Target: FlgN, a flagellar export chaperone from Alteromonadaceae (possibly one domain of it): MSDMRDALNQQQQQLKQLSLVLENELALISARNADALMKLLEDKESLLNDIAEQDRLIARLYPAQEDKHAFEDDIQLIDKLLEECRYRTDINQKAVEQGQLRLAHLRNMIVESRAKESMTYDKTGQTHSGNKGKGISA
Starting binder, a nanobody: DVQLQASGGGSVQAGGSLRLSCVASQNISSFMFLGWYRQVPGSQRERVALIYAGIPIYAGSVEGRFTISRDNAKNSIYLQMNNLKPEDSAVYYCRAAGLGEYWGQGTQVTVSS

This is the structural model for those sequences.
Amino acid sequence: MSDMRDALNQQQQQLKQLSLVLENELALISARNADALMKLLEDKESLLNDIAEQDRLIARLYPAQEDKHAFEDDIQLIDKLLEECRYRTDINQKAVEQGQLRLAHLRNMIVESRAKESMTYDKTGQTHSGNKGKGISA
Amino acid sequence: DVQLQASGGGSVQAGGSLRLSCVASQNISSFMFLGWYRQVPGSQRERVALIYAGIPIYAGSVEGRFTISRDNAKNSIYLQMNNLKPEDSAVYYCRAAGLGEYWGQGTQVTVSS
């Protein structure tokens, strides 16, 4: 097995790992776990740097290859794995946007809850909802 | 967001040559794949040539006749097409792909018998 094929296999494994990191990212975005998400993003950045280094290694190995067509299937698999990473990245971006919308919606519901609690809370002392931009509590 | 602007298409007699250019609005050195695809109406786009980590890869139908290259300083990708045949007639699209994927608007190549 050539050093070139080993390098391509490593990049395939790095992209499979990136896909798993992106899947975990979605879970942490959905759970709104900021501390865990920050740690995962450090791992993601480290992995992206490793992928960039692997690109440079592959570029250094290429001139020595006698049969350049021998690696077409490996490279096509890399393109496919990258497509999966793009798909997951797009999903994660949309999840962040949906979370921002839900936060705005929750903020509005909190305002409504506080308005109702101001009138109802004198009776029970419970959670809040507001109408028309009335105050909020957390 | 990266914009790709394709140019260099035109009409040519069989046996002639054309050079396609694709200029990116941003640095192309970070894209894992840079390439040229072509499409005939009613068919799917097919890969013509690509650069992966400095490795040029060609479809069998164009190998030996087409040469893909890049100029990172000009943010440009090129396709030199020699000994053109009528079956090379298509709209040619450039592509840059990494964690984002971007396509040029296309440039028409027409090869007459």

Every structure and binding outcome here is a computer prediction, with affinity judged from the modelled interface, and nothing has been measured in the lab. Residues are numbered sequentially along each chain, not by an antibody scheme.

## Step 1: E101W

The first mutation, E101W, swaps a negatively charged side chain in the binder's CDR3 for a large aromatic one. It is predicted to be deleterious, so the baseline keeps E101. The starting design has no dependable modelled pose, and neither does the variant. With no trustworthy contacts on either side, the structures don't explain the drop.

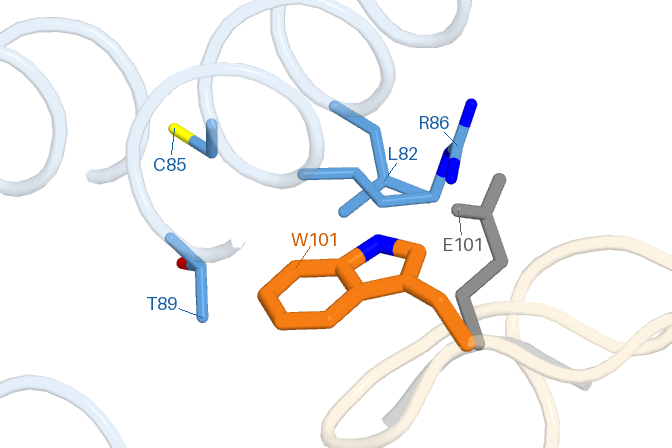
Close-up of E101W near target residues L82, C85, R86 and T89, with the old side chain in gray, the new one in orange and the target in blue. Only one of the repeated predictions is pictured each time, with dashes for its possible hydrogen bonds; the text counts only contacts that most of the models share.

## Step 2: L99F

L99F also falls in CDR3, replacing one hydrophobic side chain with a flat, aromatic one. The calculation favors it, and F99 joins the baseline. The model now settles into a confident pose, in which F99 rests against the target's L15, L18, L48 and L82. Those four leucines form a greasy surface, which probably suits a phenyl ring. L99 had no reliable pose to compare, so what it did before is unknown.

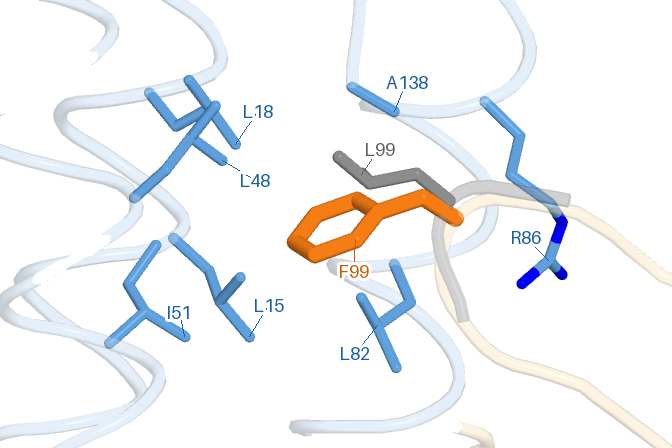
Close-up of L99F with target residues including L15, L18, L48 and L82.

## Step 3: M32Q

In CDR1, M32 touches the target's D55 and L82. M32Q keeps a flexible side chain but makes its end polar. Predicted affinity falls sharply, and the baseline retains M32. The confident pose disappears too, so no new contacts can be read for Q32. A likely reason is that glutamine's polar end is a poor substitute for methionine beside L82.

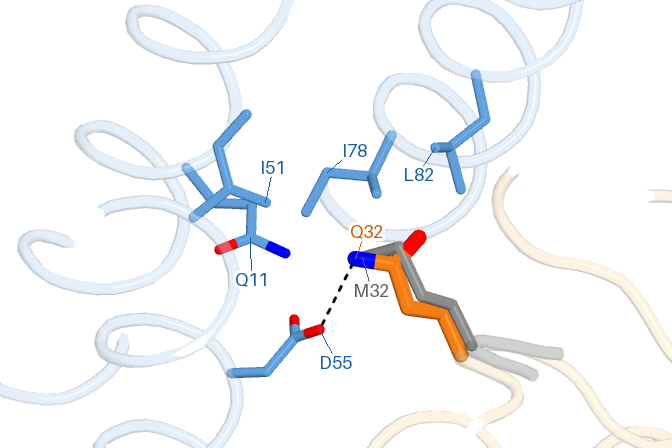
Close-up of M32Q with target residues including D55 and L82.

## Step 4: F33R

The next mutation is one residue along CDR1: F33R, an aromatic ring traded for a long, positively charged side chain. The variant is a much poorer predicted binder, and F33 stays. In the baseline, F33 lies against I75, I78, D79 and L82 of the target. R33 has no dependable placement. D79 might have welcomed a positive charge, but the other three neighbors are hydrophobic, and arginine probably gives up too much there.

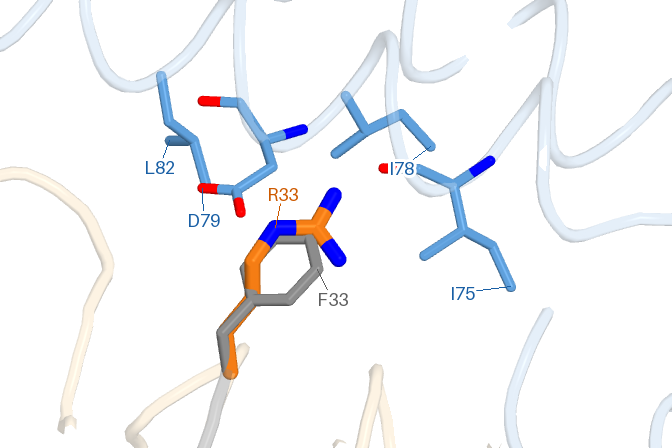
Close-up of F33R with target residues I75, I78, D79 and L82.

## Step 5: I55F, G98A and G100A

Three mutations arrive together: I55F in CDR2, and G98A and G100A in CDR3. The combination is predicted to be beneficial, and all three enter the baseline.

The biggest change in contacts is at position 55. I55 met only the target's Y62, whereas F55 reaches M4, Y62, Q65, K68, F71 and I75. A98 keeps the backbone hydrogen bond to R86 that G98 made, and A100, like G100, only grazes R86. The pose also shifts, bringing A53 against A59, giving G54 a backbone hydrogen bond to Y62 and placing F99 beside E117. The larger aromatic surface of F55 may help, but this step can't divide the credit among the three.

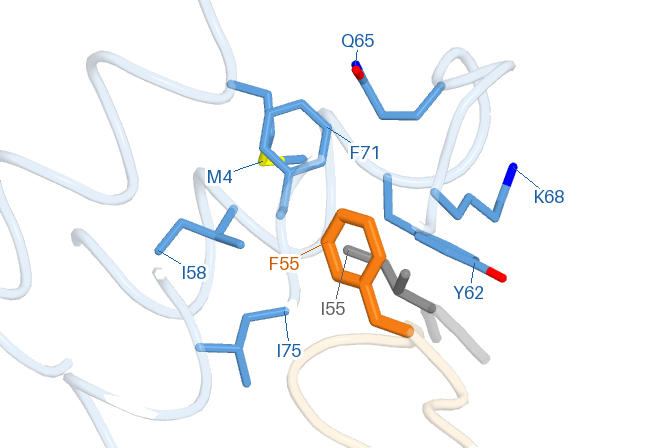
Close-up of I55F with target residues including M4, Y62, K68, F71 and I75.

## Step 6: M32F

Back at CDR1 position 32, M32F puts an aromatic ring where methionine touches Q11, D55 and L82. This one is disfavored by the calculation, and the baseline keeps M32. F32 holds on to D55 and L82 and gains I51, but loses Q11. The pose moves as well, and F99 gives up its contacts with L15 and E117. Those losses around F99 may outweigh what the new ring gains.

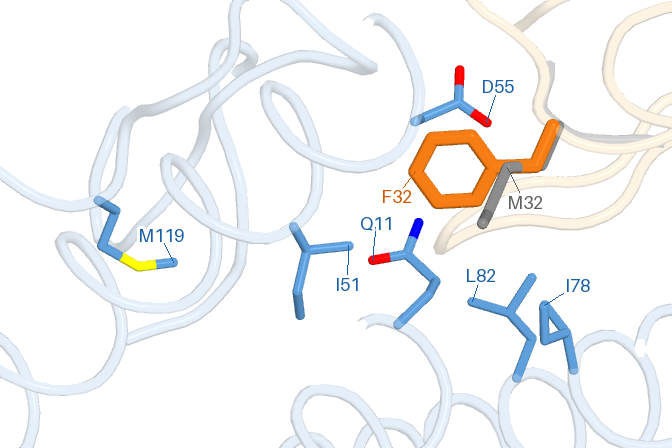
Close-up of M32F with target residues including Q11, I51, D55 and L82.

## Step 7: F99R

F99R places a positive charge at the CDR3 position that now touches L15, L18, L48, I51, L82, C85 and E117. The modelled interaction becomes far weaker, so F99 remains. R99 does find a salt bridge with the target's D90, but in a different pose, with all the listed F99 contacts gone. One salt bridge apparently doesn't repay the loss of so much hydrophobic contact.

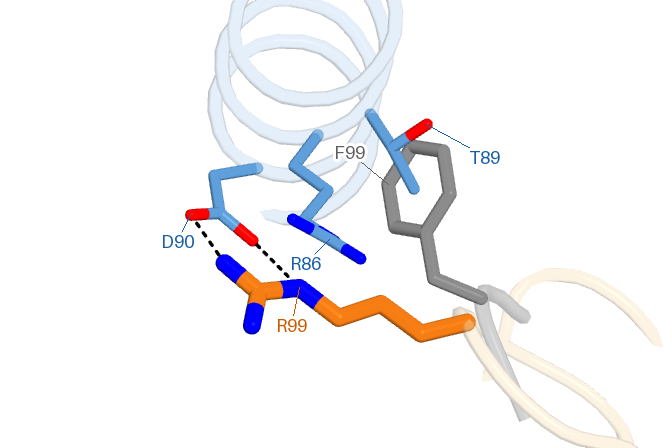
Close-up of F99R with target residues R86, T89 and D90.

## Step 8: P56I

In CDR2, P56 sits against the target's Y62. P56I replaces its rigid ring with a branched hydrophobic chain. The result is a better predicted binder, and I56 is carried forward. Yet I56 makes no lasting contact with the target, the pose shifts, and F99 loses E117. The contacts therefore don't account for the gain. Removing a proline can free the backbone, which is one possible reason, but the model doesn't establish it.

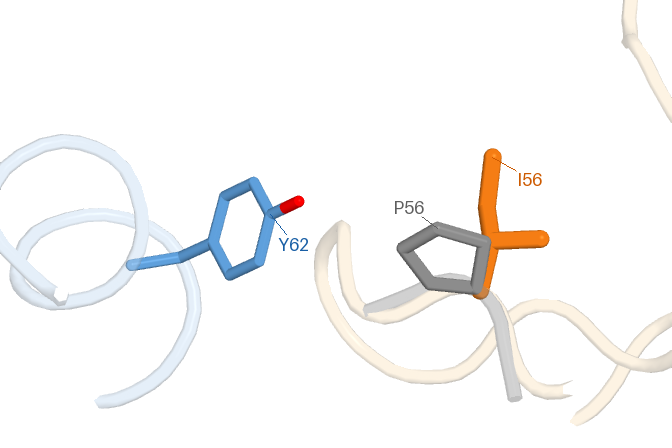
Close-up of P56I with target residue Y62.

## Step 9: F33E

F33E tries a negative charge at the CDR1 position bordered by I75, I78, D79 and L82. Predicted affinity drops, and F33 is kept. The binder adopts a different pose, in which E33 ends up near the target's E45, another negative charge. The original site offers a glutamate little either, since it is mostly hydrophobic and its one charged residue, D79, is also negative.

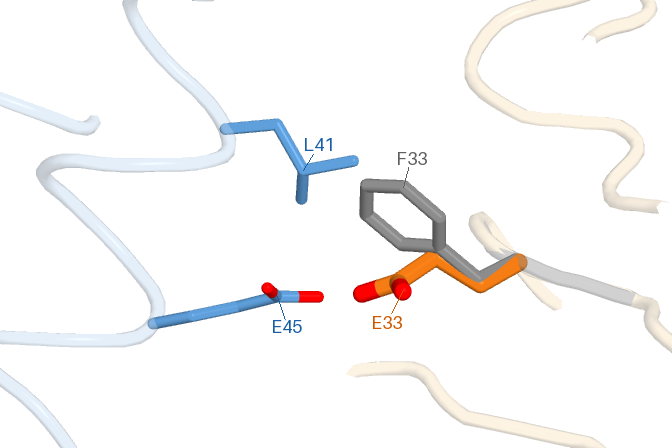
Close-up of F33E with target residues L41 and E45.

## Step 10: G54V, F99I and A100W

This step changes three positions at once: G54V in CDR2, and F99I and A100W in CDR3. Together they are strongly disfavored by the calculation, and none is retained.

V54 touches Y62 and P63 but loses G54's backbone hydrogen bond to Y62. I99 keeps only L48, where F99 also met L18, I51 and L82. W100, despite its size, has just a glancing contact with R86 and T89. A53 loses A59 as the pose shifts. The reduced hydrophobic contact at position 99 is a plausible contributor, though the three effects can't be separated.

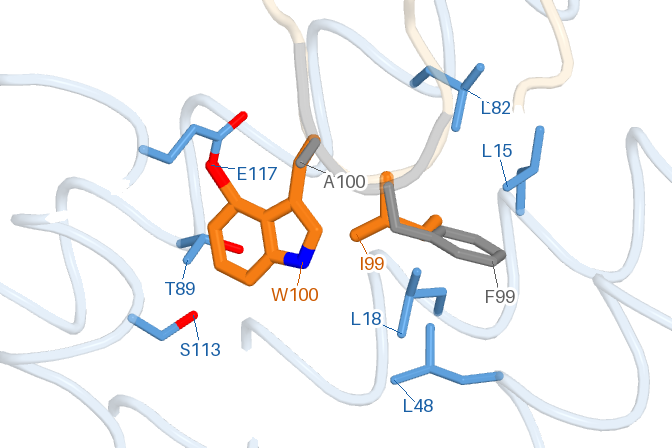
Close-up of F99I and A100W with target residues including L18, L48, L82 and T89.

## Step 11: F33Y

F33Y is a small chemical change: the ring stays and gains a hydroxyl group. Even so, the variant is predicted to bind far more weakly, and the baseline holds on to F33. Y33 leaves I75, I78, D79 and L82 for L41 and a hydrogen bond to K44, in a different overall pose. The added polarity may be unwelcome at the original, largely hydrophobic site, but so large a penalty isn't fully explained by the contacts.

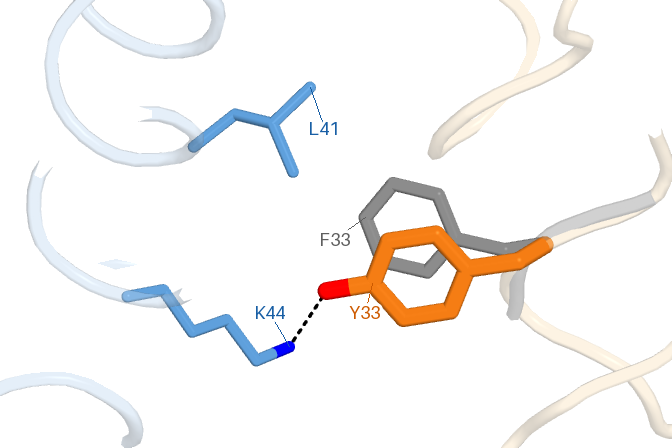
Close-up of F33Y with target residues L41 and K44.

## Step 12: Y52R

Y52, in CDR2, touches L8, I58, I75 and I78 and hydrogen-bonds to Q11. Y52R exchanges its aromatic ring for a positive charge. The exchange is predicted to be deleterious, and Y52 stays. R52 keeps the hydrogen bond to Q11 and adds a salt bridge with D55, but of the hydrophobic neighbors only I75 remains. A53 also loses I58. The new charge pairing probably doesn't make up for the lost hydrophobic contact.

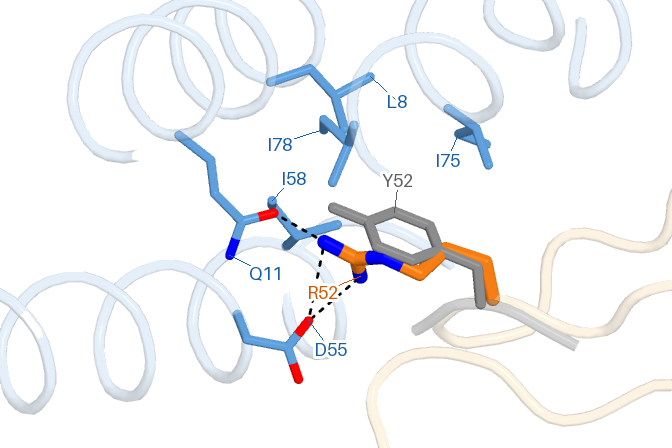
Close-up of Y52R with target residues including L8, Q11, D55, I58 and I75.

## Step 13: F33R, A97Y and F99Y

One CDR1 mutation, F33R, is combined with two in CDR3, A97Y and F99Y. The trio is a far poorer predicted binder, and the baseline is unchanged. No reliable pose survives, so the contacts of F33 and F99, and A97's slight touch on R86, have no readable replacements. F33R alone was already very costly in an earlier baseline, so it may account for much of the loss. The separate effects of A97Y and F99Y remain unknown.

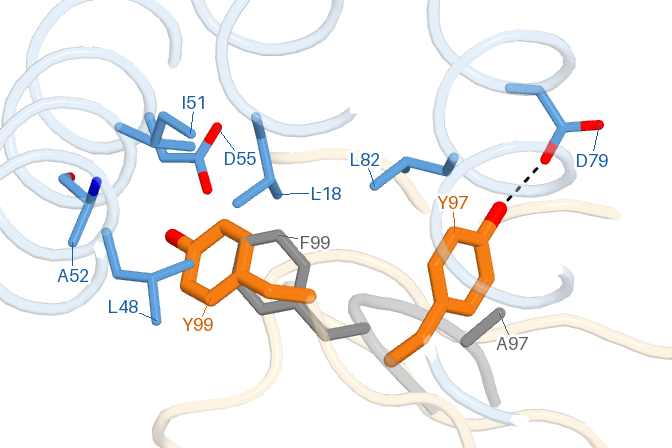
Close-up of A97Y and F99Y with target residues including L18, L48, I51 and L82.

## Step 14: I57L

I57 lies in CDR2 against the target's E72 and I75. I57L moves a branch in the side chain while keeping its size and hydrophobic character. The mutation is predicted to be essentially neutral, and the baseline keeps I57. L57 touches the same two residues, although the pose shifts a little. Such similar side chains making the same contacts would be expected to score alike.

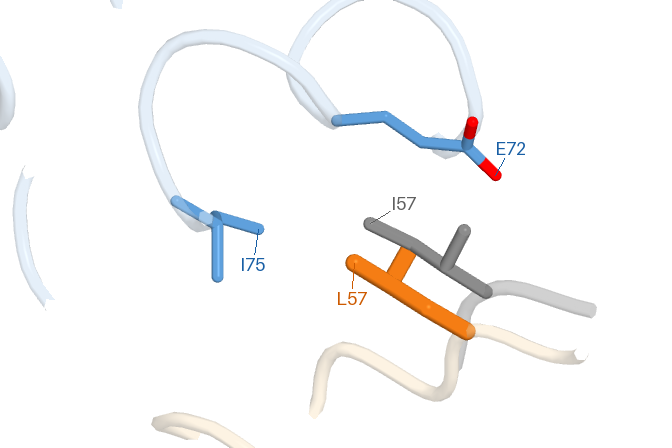
Close-up of I57L with target residues E72 and I75.

## Step 15: F55V

F55V trims the CDR2 ring that reaches M4, Y62, K68, F71 and I75 down to a small hydrophobic side chain. The modelled interaction weakens, and F55 is kept. V55 still meets Y62 and I75 but not M4, K68 or F71. Elsewhere, G54 loses its backbone hydrogen bond to Y62, while F99 gains C85 and E117, and the binder's E63 gains a hydrogen bond to H69. Valine is probably too small to cover this patch, and the gains don't compensate.

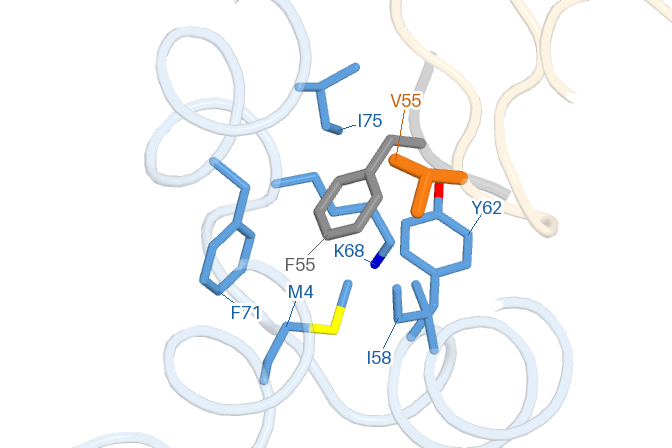
Close-up of F55V with target residues including M4, Y62, K68, F71 and I75.

## Step 16: A100D

A100D adds a negative charge at a CDR3 position that only brushes R86. It brings a large fall in predicted affinity, so A100 remains. D100 has no lasting contact with the target, and the binder takes a different pose. Opposite charges attract, so an aspartate near R86 might have looked promising. The contacts don't show why it fares so badly.

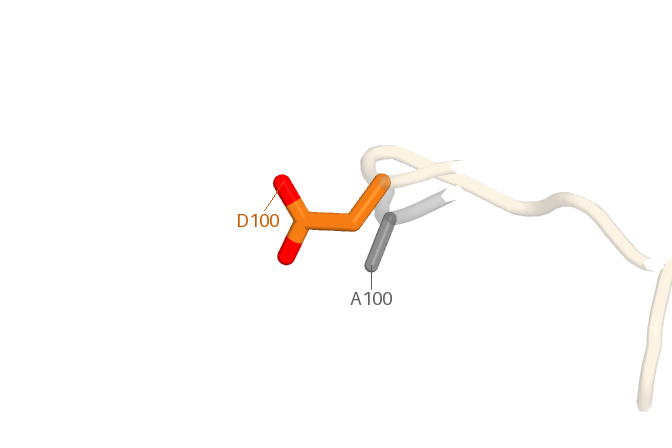
Close-up of A100D, with no target residue close enough to be drawn.

## Step 17: Y52A

Y52A cuts the CDR2 tyrosine back to a single methyl group. The calculation disfavors it heavily, and Y52 stays in the baseline. The confident pose is lost, along with the contacts to L8, I58, I75 and I78 and the hydrogen bond to Q11. Alanine is simply too small to replace that set, which likely explains much of the loss.

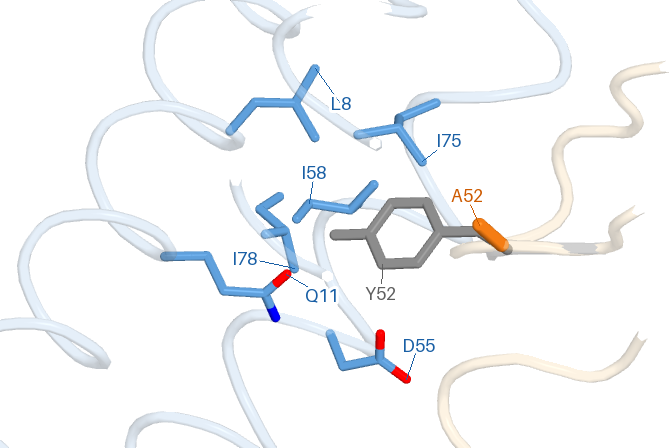
Close-up of Y52A with target residues including L8, Q11, I58, I75 and I78.

## Step 18: M32F

M32F returns, now in a baseline that carries I56 instead of P56. This time it is predicted to be beneficial, and F32 is adopted. M32 touched only L82 in this baseline, while F32 reaches I51, A52, D55 and L82. Y52 pays a price, losing L8 and its hydrogen bond to Q11. The broader contact of the aromatic ring probably outweighs that. The same mutation was unfavorable before P56I, so its value depends on the surrounding design.

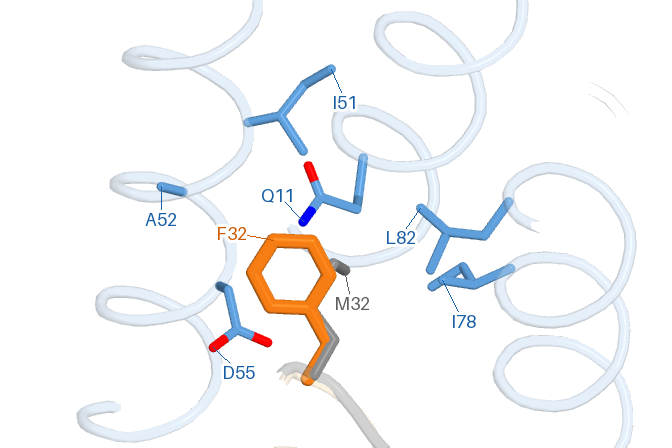
Close-up of M32F with target residues including I51, A52, D55 and L82.

## The final design

The best design overall is the one from step 18. It carries M32F, I55F, P56I, G98A, L99F and G100A, and is predicted to bind far better than the starting nanobody.

Final binder: DVQLQASGGGSVQAGGSLRLSCVASQNISSFFFLGWYRQVPGSQRERVALIYAGFIIYAGSVEGRFTISRDNAKNSIYLQMNNLKPEDSAVYYCRAAAFAEYWGQGTQVTVSS

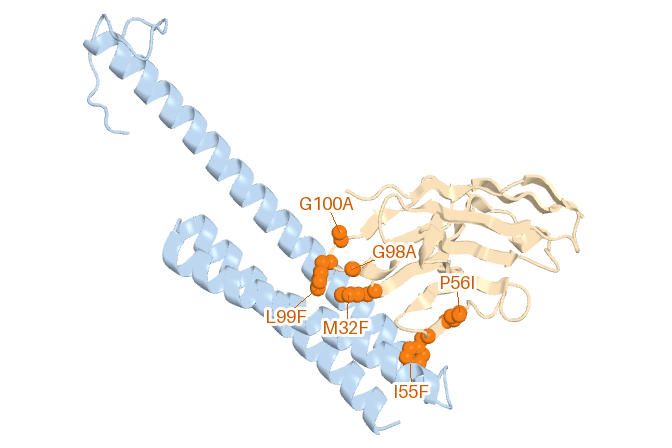
The whole final complex, with the target in pale blue, the binder in pale orange and the side chains that differ from the start as orange spheres.

## What this target wants from a binder

The predictions favor a binder that lays aromatic side chains across FlgN's hydrophobic helical surface. F33 is the clearest case: arginine, glutamate and even tyrosine all score worse there. At position 99, phenylalanine beats leucine and arginine; isoleucine and tyrosine appear only in failed combinations, so their own effects are uncertain.

In CDR2, Y52 needs its bulk and its ring, since neither alanine nor arginine replaces it. Position 55 favors phenylalanine over valine, while position 57 accepts isoleucine or leucine. At position 32, phenylalanine helps only in the later baseline, and glutamine does badly.

Polar contacts support this core. In the final model, R95 pairs with the target's D79, E101 pairs with R86, and the backbones of G54 and A98 hydrogen-bond to Y62 and R86. Keeping E101 is sensible, as tryptophan scored worse there, though without a reliable pose to say why.

The main thing to avoid is putting charge or extra polarity where the aromatic side chains sit, even when a new salt bridge looks tempting. Position 100 is best left small and uncharged: aspartate is strongly disfavored, and tryptophan failed, though only in company. P56I is a reminder that a predicted gain can come without any visible contact.